A histidine sits amid isoleucine, valine, methionine and phenylalanine side chains on a stretch of β-sheet in holo-[acyl-carrier-protein] synthase from Gammaproteobacteria. That sheet is the site addressed here by an 86-residue helical minibinder. Target and binder are modeled together, and all structures and binding outcomes are predictions from those models, not measurements.

Target sequence: MMPTGTGIDIVEVERIKTILAQKNGPRFMQKILHASEISECQSYSNQAAYVAKRFAVKEAMAKALGTGIGTQLAFTDMYVEHDALGKPELKFTQDCTQRLNLQDKHVLLSIADEAAYAVAHVMLFAK

Starting binder: SIKEVIEYYIKSFAKVNSEFAKEFLKTLLELYKKHPKISDKIILKIFMEYFKTYAYFLKNNGNYEEYADSFKFFLFFDKFFSLLSS

In silico complex, binder last:
Amino acid sequence: MMPTGTGIDIVEVERIKTILAQKNGPRFMQKILHASEISECQSYSNQAAYVAKRFAVKEAMAKALGTGIGTQLAFTDMYVEHDALGKPELKFTQDCTQRLNLQDKHVLLSIADEAAYAVAHVMLFAK
Amino acid sequence: SIKEVIEYYIKSFAKVNSEFAKEFLKTLLELYKKHPKISDKIILKIFMEYFKTYAYFLKNNGNYEEYADSFKFFLFFDKFFSLLSS
Repeated sequence: MMPTGTGIDIVEVERIKTILAQKNGPRFMQKILHASEISECQSYSNQAAYVAKRFAVKEAMAKALGTGIGTQLAFTDMYVEHDALGKPELKFTQDCTQRLNLQDKHVLLSIADEAAYAVAHVMLFAK
Repeated sequence: SIKEVIEYYIKSFAKVNSEFAKEFLKTLLELYKKHPKISDKIILKIFMEYFKTYAYFLKNNGNYEEYADSFKFFLFFDKFFSLLSS
């Protein structure tokens, strides 16, 4: 079984921490996170690590599709949930799903992090 | 080192039938090249997450042989990584 696309991205947590500490930090967070993720992030002690993971995920998805981030796929069109087994799943707004025909794809997400880095990998398979 | 294990695995074509697993391992080696100070720990973590996700997908969407091969591969690295992480 062969994928239709793949992408990987790595993000330095310190880069995100620096951006969030700047005057425009809250605006950056709103630009990257879906509303549901903003709410979830508020319960985290290390918000830079949370945002770094989401940024890496969304960049990896954009690479897997080949669209990049833009009018077809915005950061706020995407959010991460976990299934009953605790596995992370990438979710999309209804408009984004229809625009990119994502209902016709399996989207496989893998995330790892440590103090310095967040890494995400996305695989796309046709249904 | 973890990098050397990955390089050995890629060269051992007879033990890996999935071109996909090989392409993922090559991607991990590119992370080492682009981030020379990247720790083996994060590389191991994303490798393990990748194989958990891919094995689960193959169980539900692949054939038995693909799943069995991914599972053998996963078990090998899971044991090896557990020893390195302790």

The histidine is the target's His121. The binder's second helix lies along target Ile8 and Ile10, while its third crosses the strands carrying Leu108 to Ala112 and Val119 to Phe125. Each trial alters the working design, the best binder so far. Substitutions are always in the binder, and the contacts listed for them are target residues.

Trial 1 combines Leu31Asn, Ile42Arg, Ile46Asn and Phe57Leu. Leu31 rests on Ile8 and Ile10, Ile42 on Ala112 to Glu114 and Val119, Ile46 on Ser110 to Ala112 and Val119, and Phe57 on Met1, His106, Leu108 and Phe125. Predicted binding is much weaker, and the model finds no reliable placement for the binder. Three hydrophobic contact residues turn polar at once, which probably costs too much nonpolar burial.

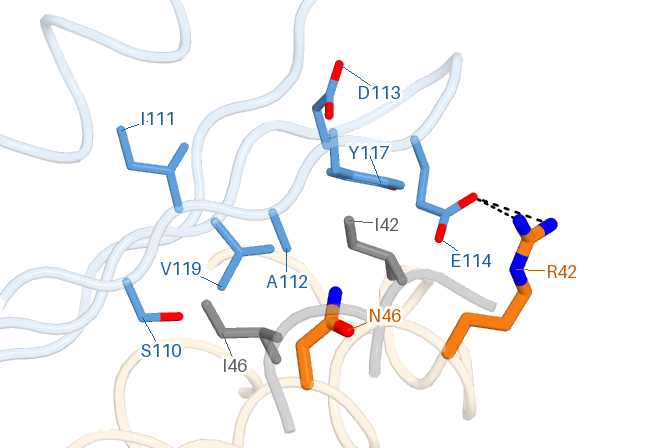
Ile46Asn and Ile42Arg near target Ala112, Glu114 and Val119, with old side chains gray, new ones orange and target residues blue. Throughout, dashed lines are the polar contacts of just the one model drawn; a bond that most other predictions lack is treated as absent in the text.

Trial 2 makes Ile38Asp, Ile46Gln, Phe57Ser and Glu66Val. Ile38 touches Ile10 and Tyr117, and Glu66 hydrogen-bonds to the Met1 backbone, while Ile46 and Phe57 cover their patches around Val119 and Leu108. The set is expected to reduce affinity sharply. The binder's position becomes uncertain, plausibly because polar groups now face three greasy patches.

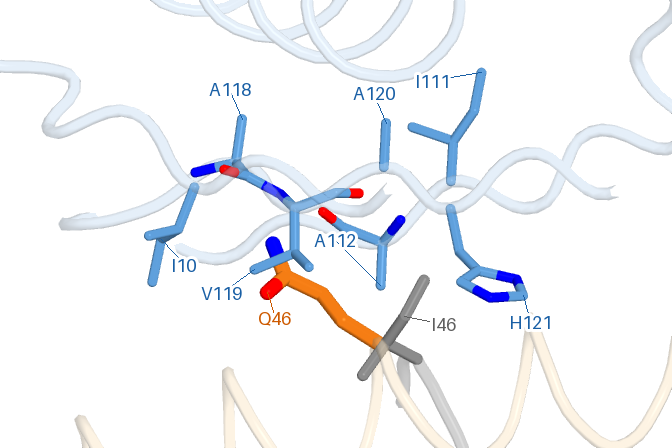
Ile46Gln, laid onto the earlier design's pose, near target Ala112, Val119 and His121.

In trial 3 the substitutions are Phe24Tyr, Tyr50Val and Phe57Lys. Phe24 and Tyr50 both meet His121, Tyr50 also reaches Met123, and Phe57 sits against Leu108 and Phe125. This variant is expected to be a far weaker binder. No dependable complex emerges. A charged lysine seems ill suited to Phe57's largely nonpolar surroundings, though the other changes may contribute.

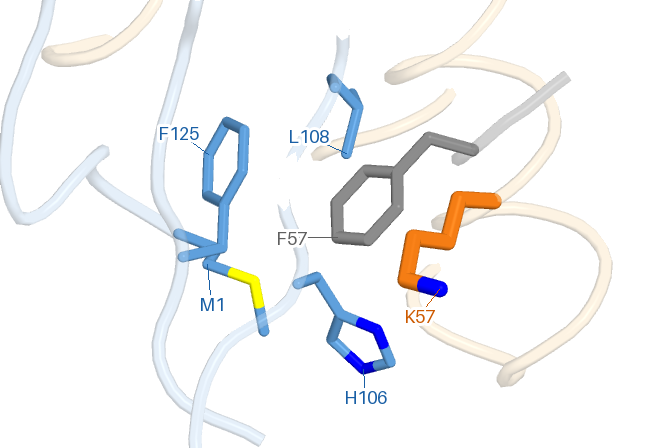
Phe57Lys among target Met1, His106, Leu108 and Phe125.

Trial 4 tries Ile38Leu, Ile46Leu, Phe57Trp and Glu66Val, replacing the residues that contact Ile10, Val119, Phe125 and the Met1 backbone, respectively. The combination is computed to be highly unfavorable, with no trustworthy binding geometry. All the new side chains are hydrophobic, so nonpolar character alone appears insufficient. Leucine branches farther from the backbone than isoleucine, and that shape difference may matter.

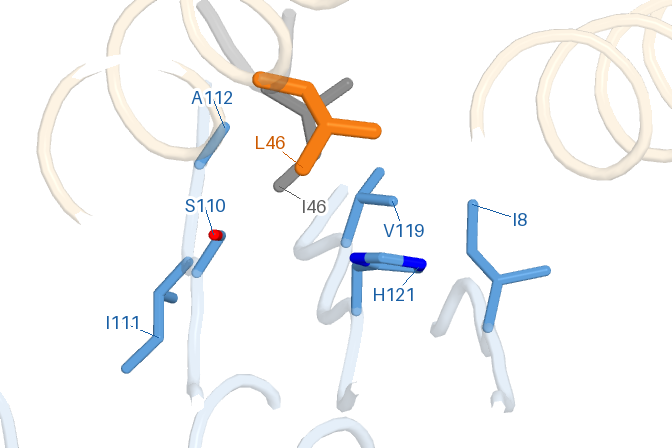
Ile46Leu near target Ser110, Ala112 and Val119.

Trial 5 introduces Leu28Met, Leu31Ile and Ile46Lys. Leu28 only grazes Ile8, Leu31 covers Ile8 and Ile10, and Ile46 lies against Ala112 and Val119. Predicted binding is far weaker, and the model cannot settle the binder on the target. Lysine is the likeliest cause, since burying its charge against these residues would be costly.

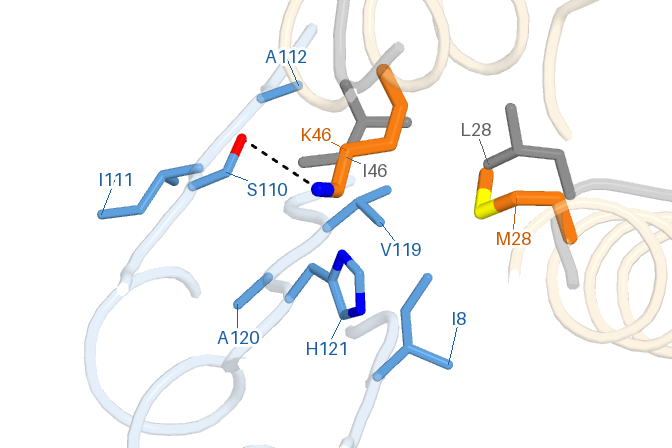
Ile46Lys and Leu28Met with target Ile8, Ala112 and Val119.

Trial 6 brings Ile38Val, Ile46Thr and Glu49Asn. Ile38 touches Ile10 and Tyr117, Ile46 spans Ser110 to Ala112 and Val119, and Glu49 makes a backbone hydrogen bond with Ser110. Together they are expected to reduce affinity greatly. Val38 keeps both contacts and Asn49 bonds to the Ile111 backbone, but Thr46 retains only Val119, and the binder's Thr53 loses its bond to Ser110. Threonine is branched like isoleucine but probably too small and polar here.

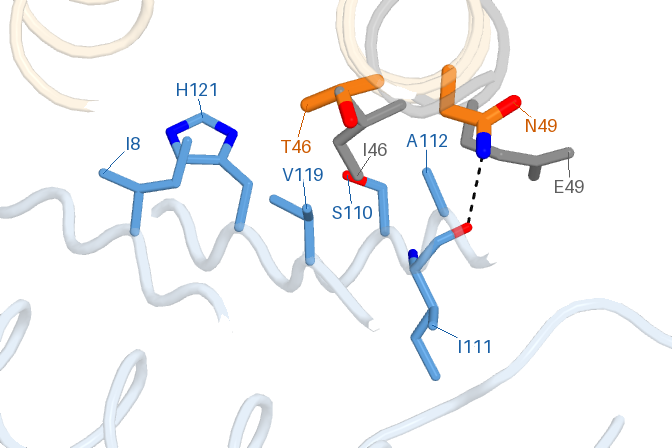
Ile46Thr and Glu49Asn beside target Ser110, Ile111 and Val119.

Trial 7 consists of Ile42Leu, Tyr50Ile and Asn61Lys. Ile42 contacts Ala112 to Glu114 and Val119, Tyr50 contacts His121 and Met123, and Asn61 touches Met1. The set is expected to enhance affinity, and it becomes the working design. Leu42 adds Tyr117 to the old contacts, Ile50 keeps only His121, and Lys61 brushes Met1 and His106. Elsewhere, the binder's Glu23 gains a hydrogen bond to target Thr6. Leucine's wider coverage and a shifted second helix may help, but no substitution is isolated.

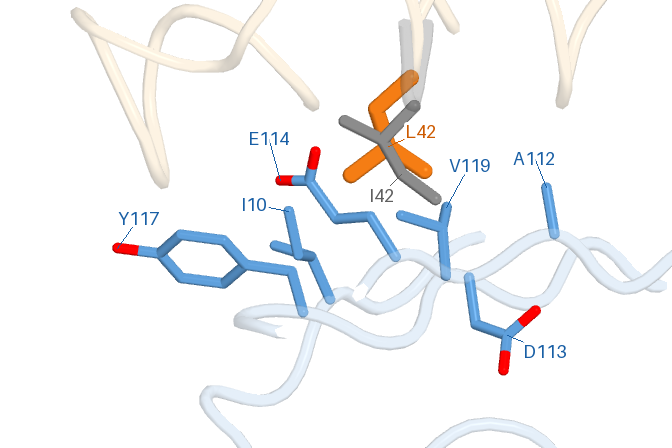
Ile42Leu with target Ala112, Glu114, Tyr117 and Val119.

Trial 8 applies Glu19Asn, Ile38Val, Leu42Arg and Lys61Tyr. Glu19 touches Met2, Ile38 touches Ile10, Leu42 fills the patch around Ala112, Tyr117 and Val119, and Lys61 skims Met1 and His106. The result is expected to be a much weaker binder. Asn19 and Val38 keep their partners and Tyr61 leans on His106. Arg42 forms a salt bridge with Glu114 but abandons leucine's other contacts, and an exposed ion pair probably cannot repay that lost packing.

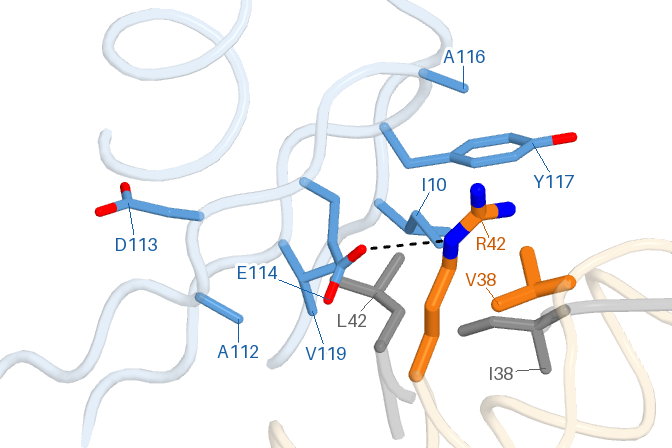
Leu42Arg and Ile38Val near target Ile10, Glu114 and Tyr117.

Trial 9 takes Glu23Arg, Glu30Ile, Leu42Tyr and Ile46Met together. Glu23 bonds to Thr6, Glu30 lies against Ile8, and Leu42 and Ile46 share Ala112 and Val119. These changes are computed to be strongly unfavorable. The modeled placement is too uncertain to give contacts, although reshaping two neighboring core residues at once could spoil the fit.

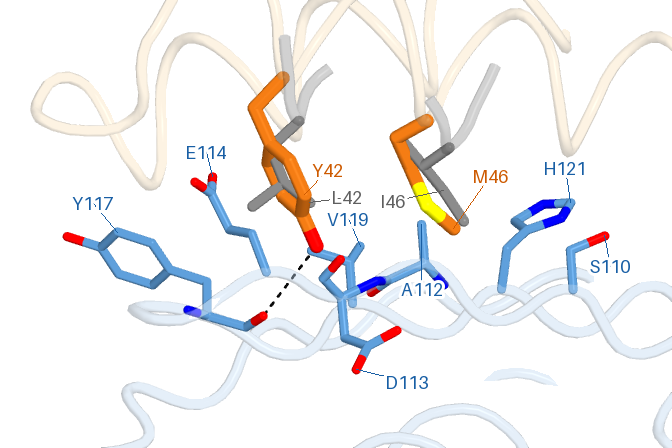
Leu42Tyr and Ile46Met over target Ala112, Tyr117 and Val119.

Trial 10 makes Lys34Gln, Leu42Phe, Phe57Trp and Glu66Lys. Lys34 touches Ile10 and pairs with Asp9 but lies near the like-charged Lys63. Leu42 and Phe57 occupy their patches at Val119 and Phe125, and Glu66 scarcely reaches Met1. Predicted binding is essentially unchanged, so the working design stays. Gln34 bonds to the backbone of Ile8 and Ile10, Lys66 makes no lasting contact, and Phe42 and Trp57 keep all their predecessors' partners. Both positions seem able to hold these larger rings, which suggests Phe57Trp alone does not explain trial 4.

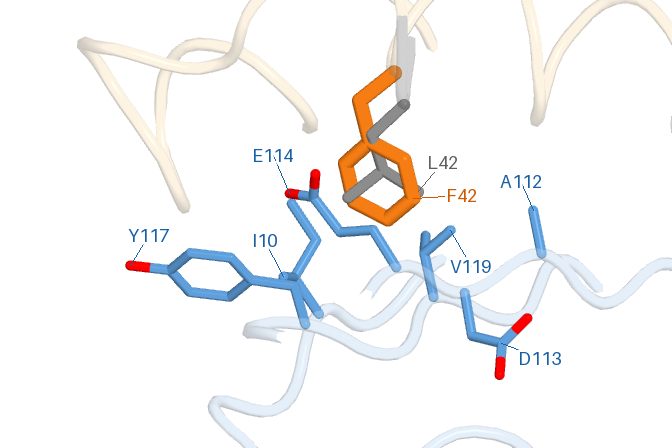
Leu42Phe beside target Ala112, Tyr117 and Val119.

Trial 11 combines Ile46Trp, Thr53Ser, Phe57Gln and Lys61Tyr. Ile46 covers Ser110 to Ala112 and Val119, Thr53 touches Leu108 and bonds to Ser110, and Phe57 and Lys61 share Met1 and His106. A large reduction in affinity is expected. Trp46 reaches Ile8 and His121 but leaves Ser110 and Ile111. Ser53 preserves threonine's contacts, Gln57 loses His106, and Tyr61 rests on Met1 and His106. The indole may be too bulky for its place, and glutamine offers less nonpolar surface than phenylalanine.

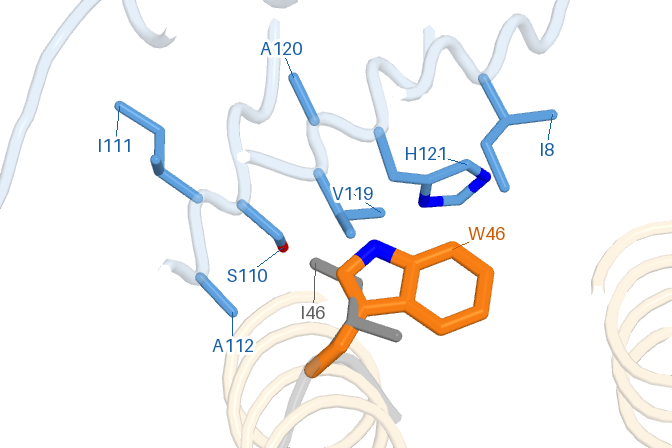
Ile46Trp among target Ile8, Ala112, Val119 and His121.

In trial 12 the substitutions are His35Leu, Ile50Gln and Tyr54Leu. His35 lies on Ile10 and Tyr117, Ile50 on His121, and Tyr54 on Phe125. Predicted binding is weaker. Gln50 and Leu54 keep their partners, but Leu35 has no consistent contact, and the binder's Lys34 loses its salt bridge to target Asp9. A looser hold near Ile10 and a more polar cover over His121 could both contribute.

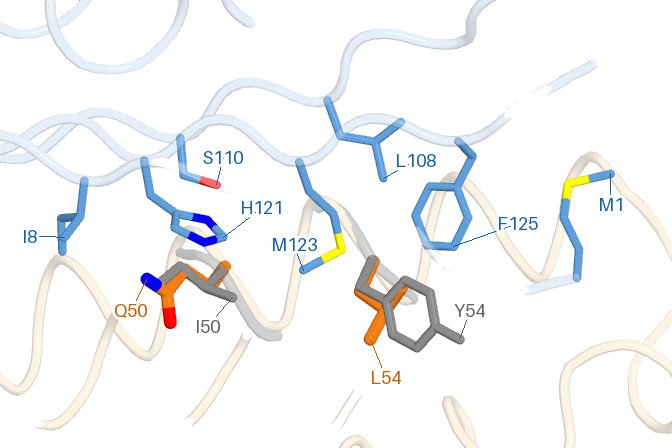
Ile50Gln and Tyr54Leu near target His121, Met123 and Phe125.

Trial 13 introduces Glu19Asp, Lys34Ala, Ile46Tyr and Tyr54Met. Glu19 touches Met2, Lys34 meets Asp9 and Ile10, Ile46 sits on Ala112 and Val119, and Tyr54 rests on Phe125. The variant is expected to be a far weaker binder, and it has no convincing docked arrangement. Tyrosine may overfill position 46, while the other three changes trim contacting side chains.

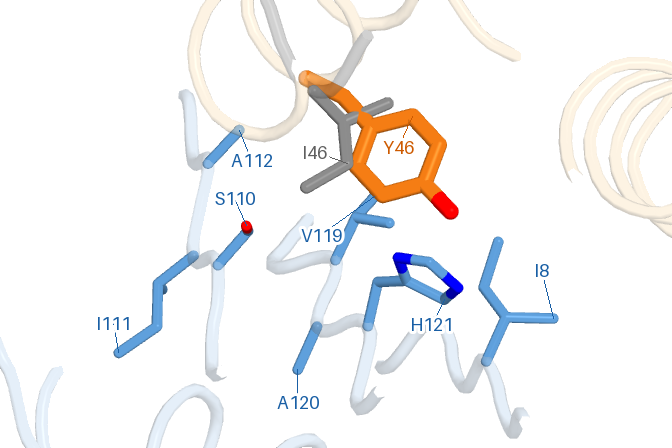
Ile46Tyr near target Ala112, Val119 and His121.

Trial 14 tries Tyr9Gln, Ile38Val, Met48Ala and Thr53Asn. Tyr9 and Met48 have no persistent target contact, Ile38 touches Ile10, and Thr53 touches Leu108 and bonds to Ser110. The set is expected to enhance affinity greatly, and all four carry into the working design. Gln9 and Ala48 stay off the target, and Val38 keeps Ile10. Asn53 bonds to both Ser110 and the Leu109 backbone, and the binder's Lys61 gains a hydrogen bond to His106. An amide can donate and accept hydrogen bonds along a strand, which makes Asn53 a plausible contributor, though it is not tested alone.

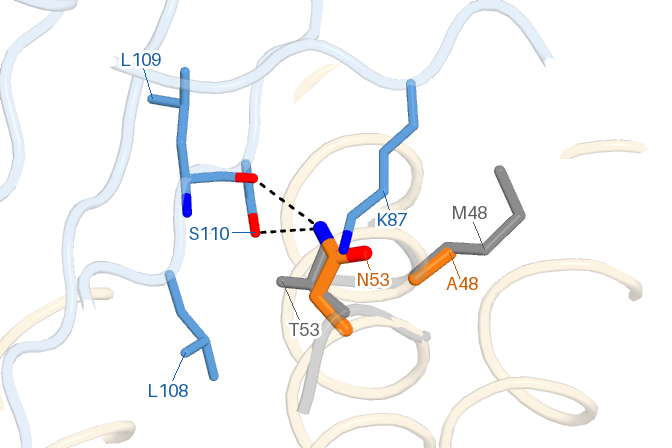
Thr53Asn and Met48Ala with target Leu108, Leu109 and Ser110.

Trial 15 applies Thr27Asp, Leu31Phe and Ser39Tyr. Thr27 touches Ile8, Leu31 contacts Ile8, Ile10 and Val119, and Ser39 bonds to Glu114. This combination is computed to be unfavorable. Asp27 comes away from the target, Phe31 loses Val119, and Tyr39 trades the hydrogen bond for contact with Ile10 and Tyr117. The bond from binder Glu23 to target Thr6 also disappears, suggesting that the second helix sits less snugly.

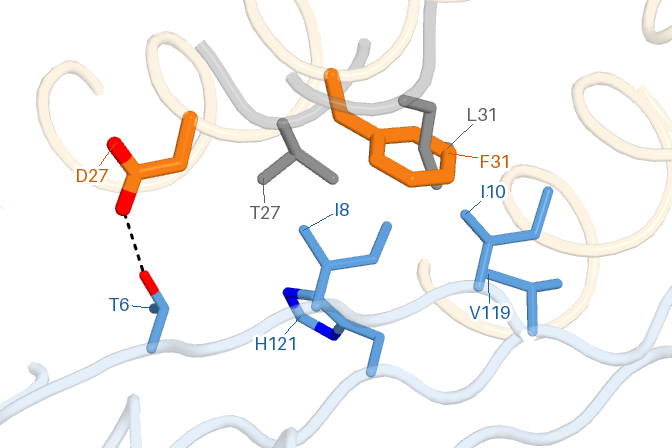
Leu31Phe and Thr27Asp near target Ile8, Ile10 and Val119.

Trial 16 brings Leu42Trp, Lys45Trp and Ile50Asp. Leu42 spans Ala112 to Glu114, Tyr117 and Val119, and Ile50 covers His121. Lys45 touches Ala112 and holds Asp113 by a salt bridge and a backbone hydrogen bond. Predicted binding is much weaker. Trp42 loses Tyr117 and Val119, and Trp45 loses both polar links. Asp50 bonds to Ser110 and His121, but those bonds probably do not offset the cost of taking a carboxylate out of water.

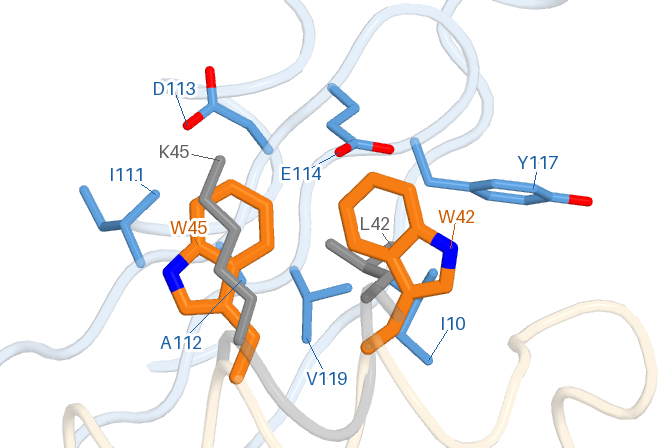
Leu42Trp and Lys45Trp around target Ala112, Asp113 and Glu114.

Trial 17 makes Glu30Lys, Ile50Thr and Lys61Tyr. Glu30 touches Ile8 and forms a salt bridge with Lys63, Ile50 lies on His121, and Lys61 touches Met1 and bonds to His106. They are expected to reduce affinity substantially. Lys30 loses contact, Thr50 stays on His121, and Tyr61 meets His106 without the hydrogen bond. The charge reversal likely turns attraction to Lys63 into repulsion, though all three changes may count.

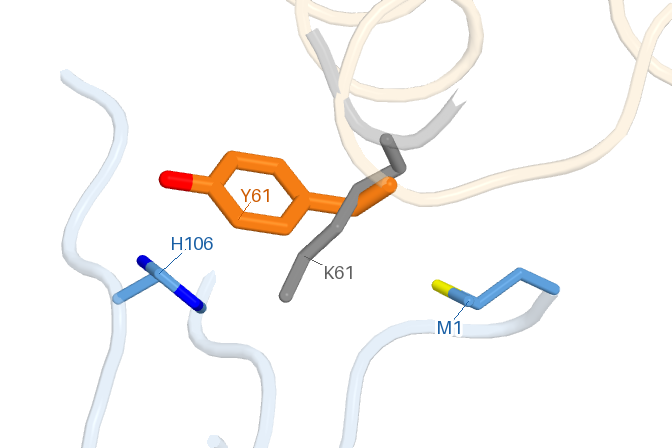
Lys61Tyr beside target Met1 and His106.

Trial 18 combines Glu19Asn, Leu31Val and Lys45Phe. Glu19 touches Met2, Leu31 contacts Ile8, Ile10 and Val119, and Lys45 engages Ala112 and Asp113. The variant is expected to be a weaker binder. Asn19 drifts off the target, Val31 keeps only Ile8, and Phe45 keeps only Ala112. Valine appears too short to span leucine's patch, and phenylalanine cannot pair with aspartate.

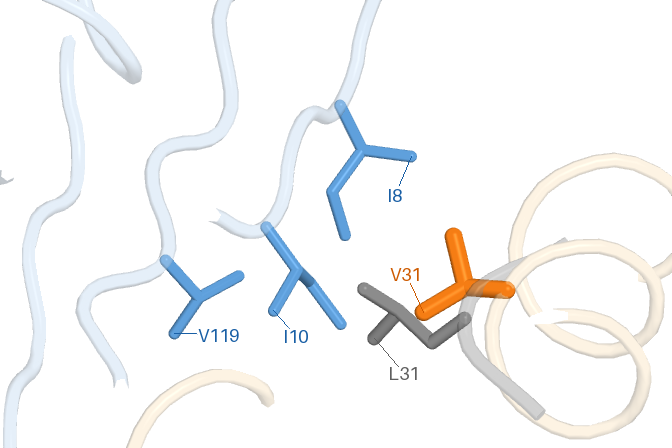
Leu31Val with target Ile8, Ile10 and Val119.

The best design overall comes from trial 14. It carries Tyr9Gln, Ile38Val, Ile42Leu, Met48Ala, Tyr50Ile, Thr53Asn and Asn61Lys, has a confidently modeled interface, and is predicted to bind far more strongly than the starting binder.

Final binder: SIKEVIEYQIKSFAKVNSEFAKEFLKTLLELYKKHPKVSDKLILKIFAEIFKNYAYFLKNKGNYEEYADSFKFFLFFDKFFSLLSS

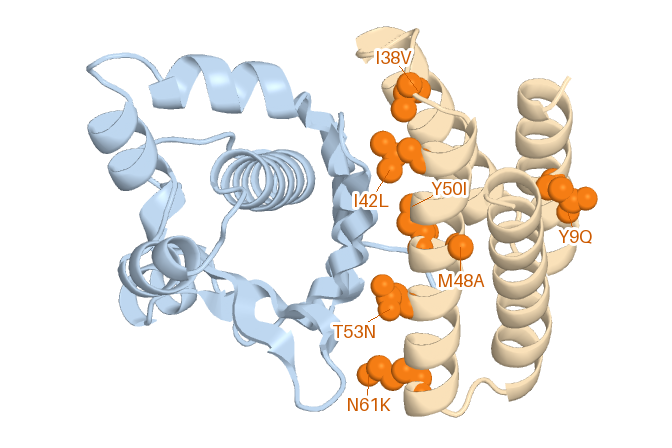
The whole final complex, with the target pale blue, the binder pale orange and side chains that differ from the start as orange spheres.

For this target, the predictions favor a closely fitted hydrophobic center. Binder position 46 does best with isoleucine over target Ala112 and Val119. Every variant replacing it, even with leucine, has much weaker predicted binding, although each carries other changes too. The models also favor leucine at 31 across Ile8, Ile10 and Val119, leucine at 42 with phenylalanine tolerated, and isoleucine at 50 over His121. Aromatic side chains at 20, 54 and 57 cover the target's Phe125 end of the sheet.

Around that center, the predictions favor matched polar partners: binder Glu23 with target Thr6, Glu30 with Lys63, Ser39 with Glu114, Lys45 with Asp113, Asn53 with Leu109 and Ser110, and Lys61 with His106. They argue against charged or polar side chains at binder positions 31, 42, 46, 50 and 57, tryptophan at 42 or 46, tyrosine at 61, and changes that give up the salt bridges at 30 and 45.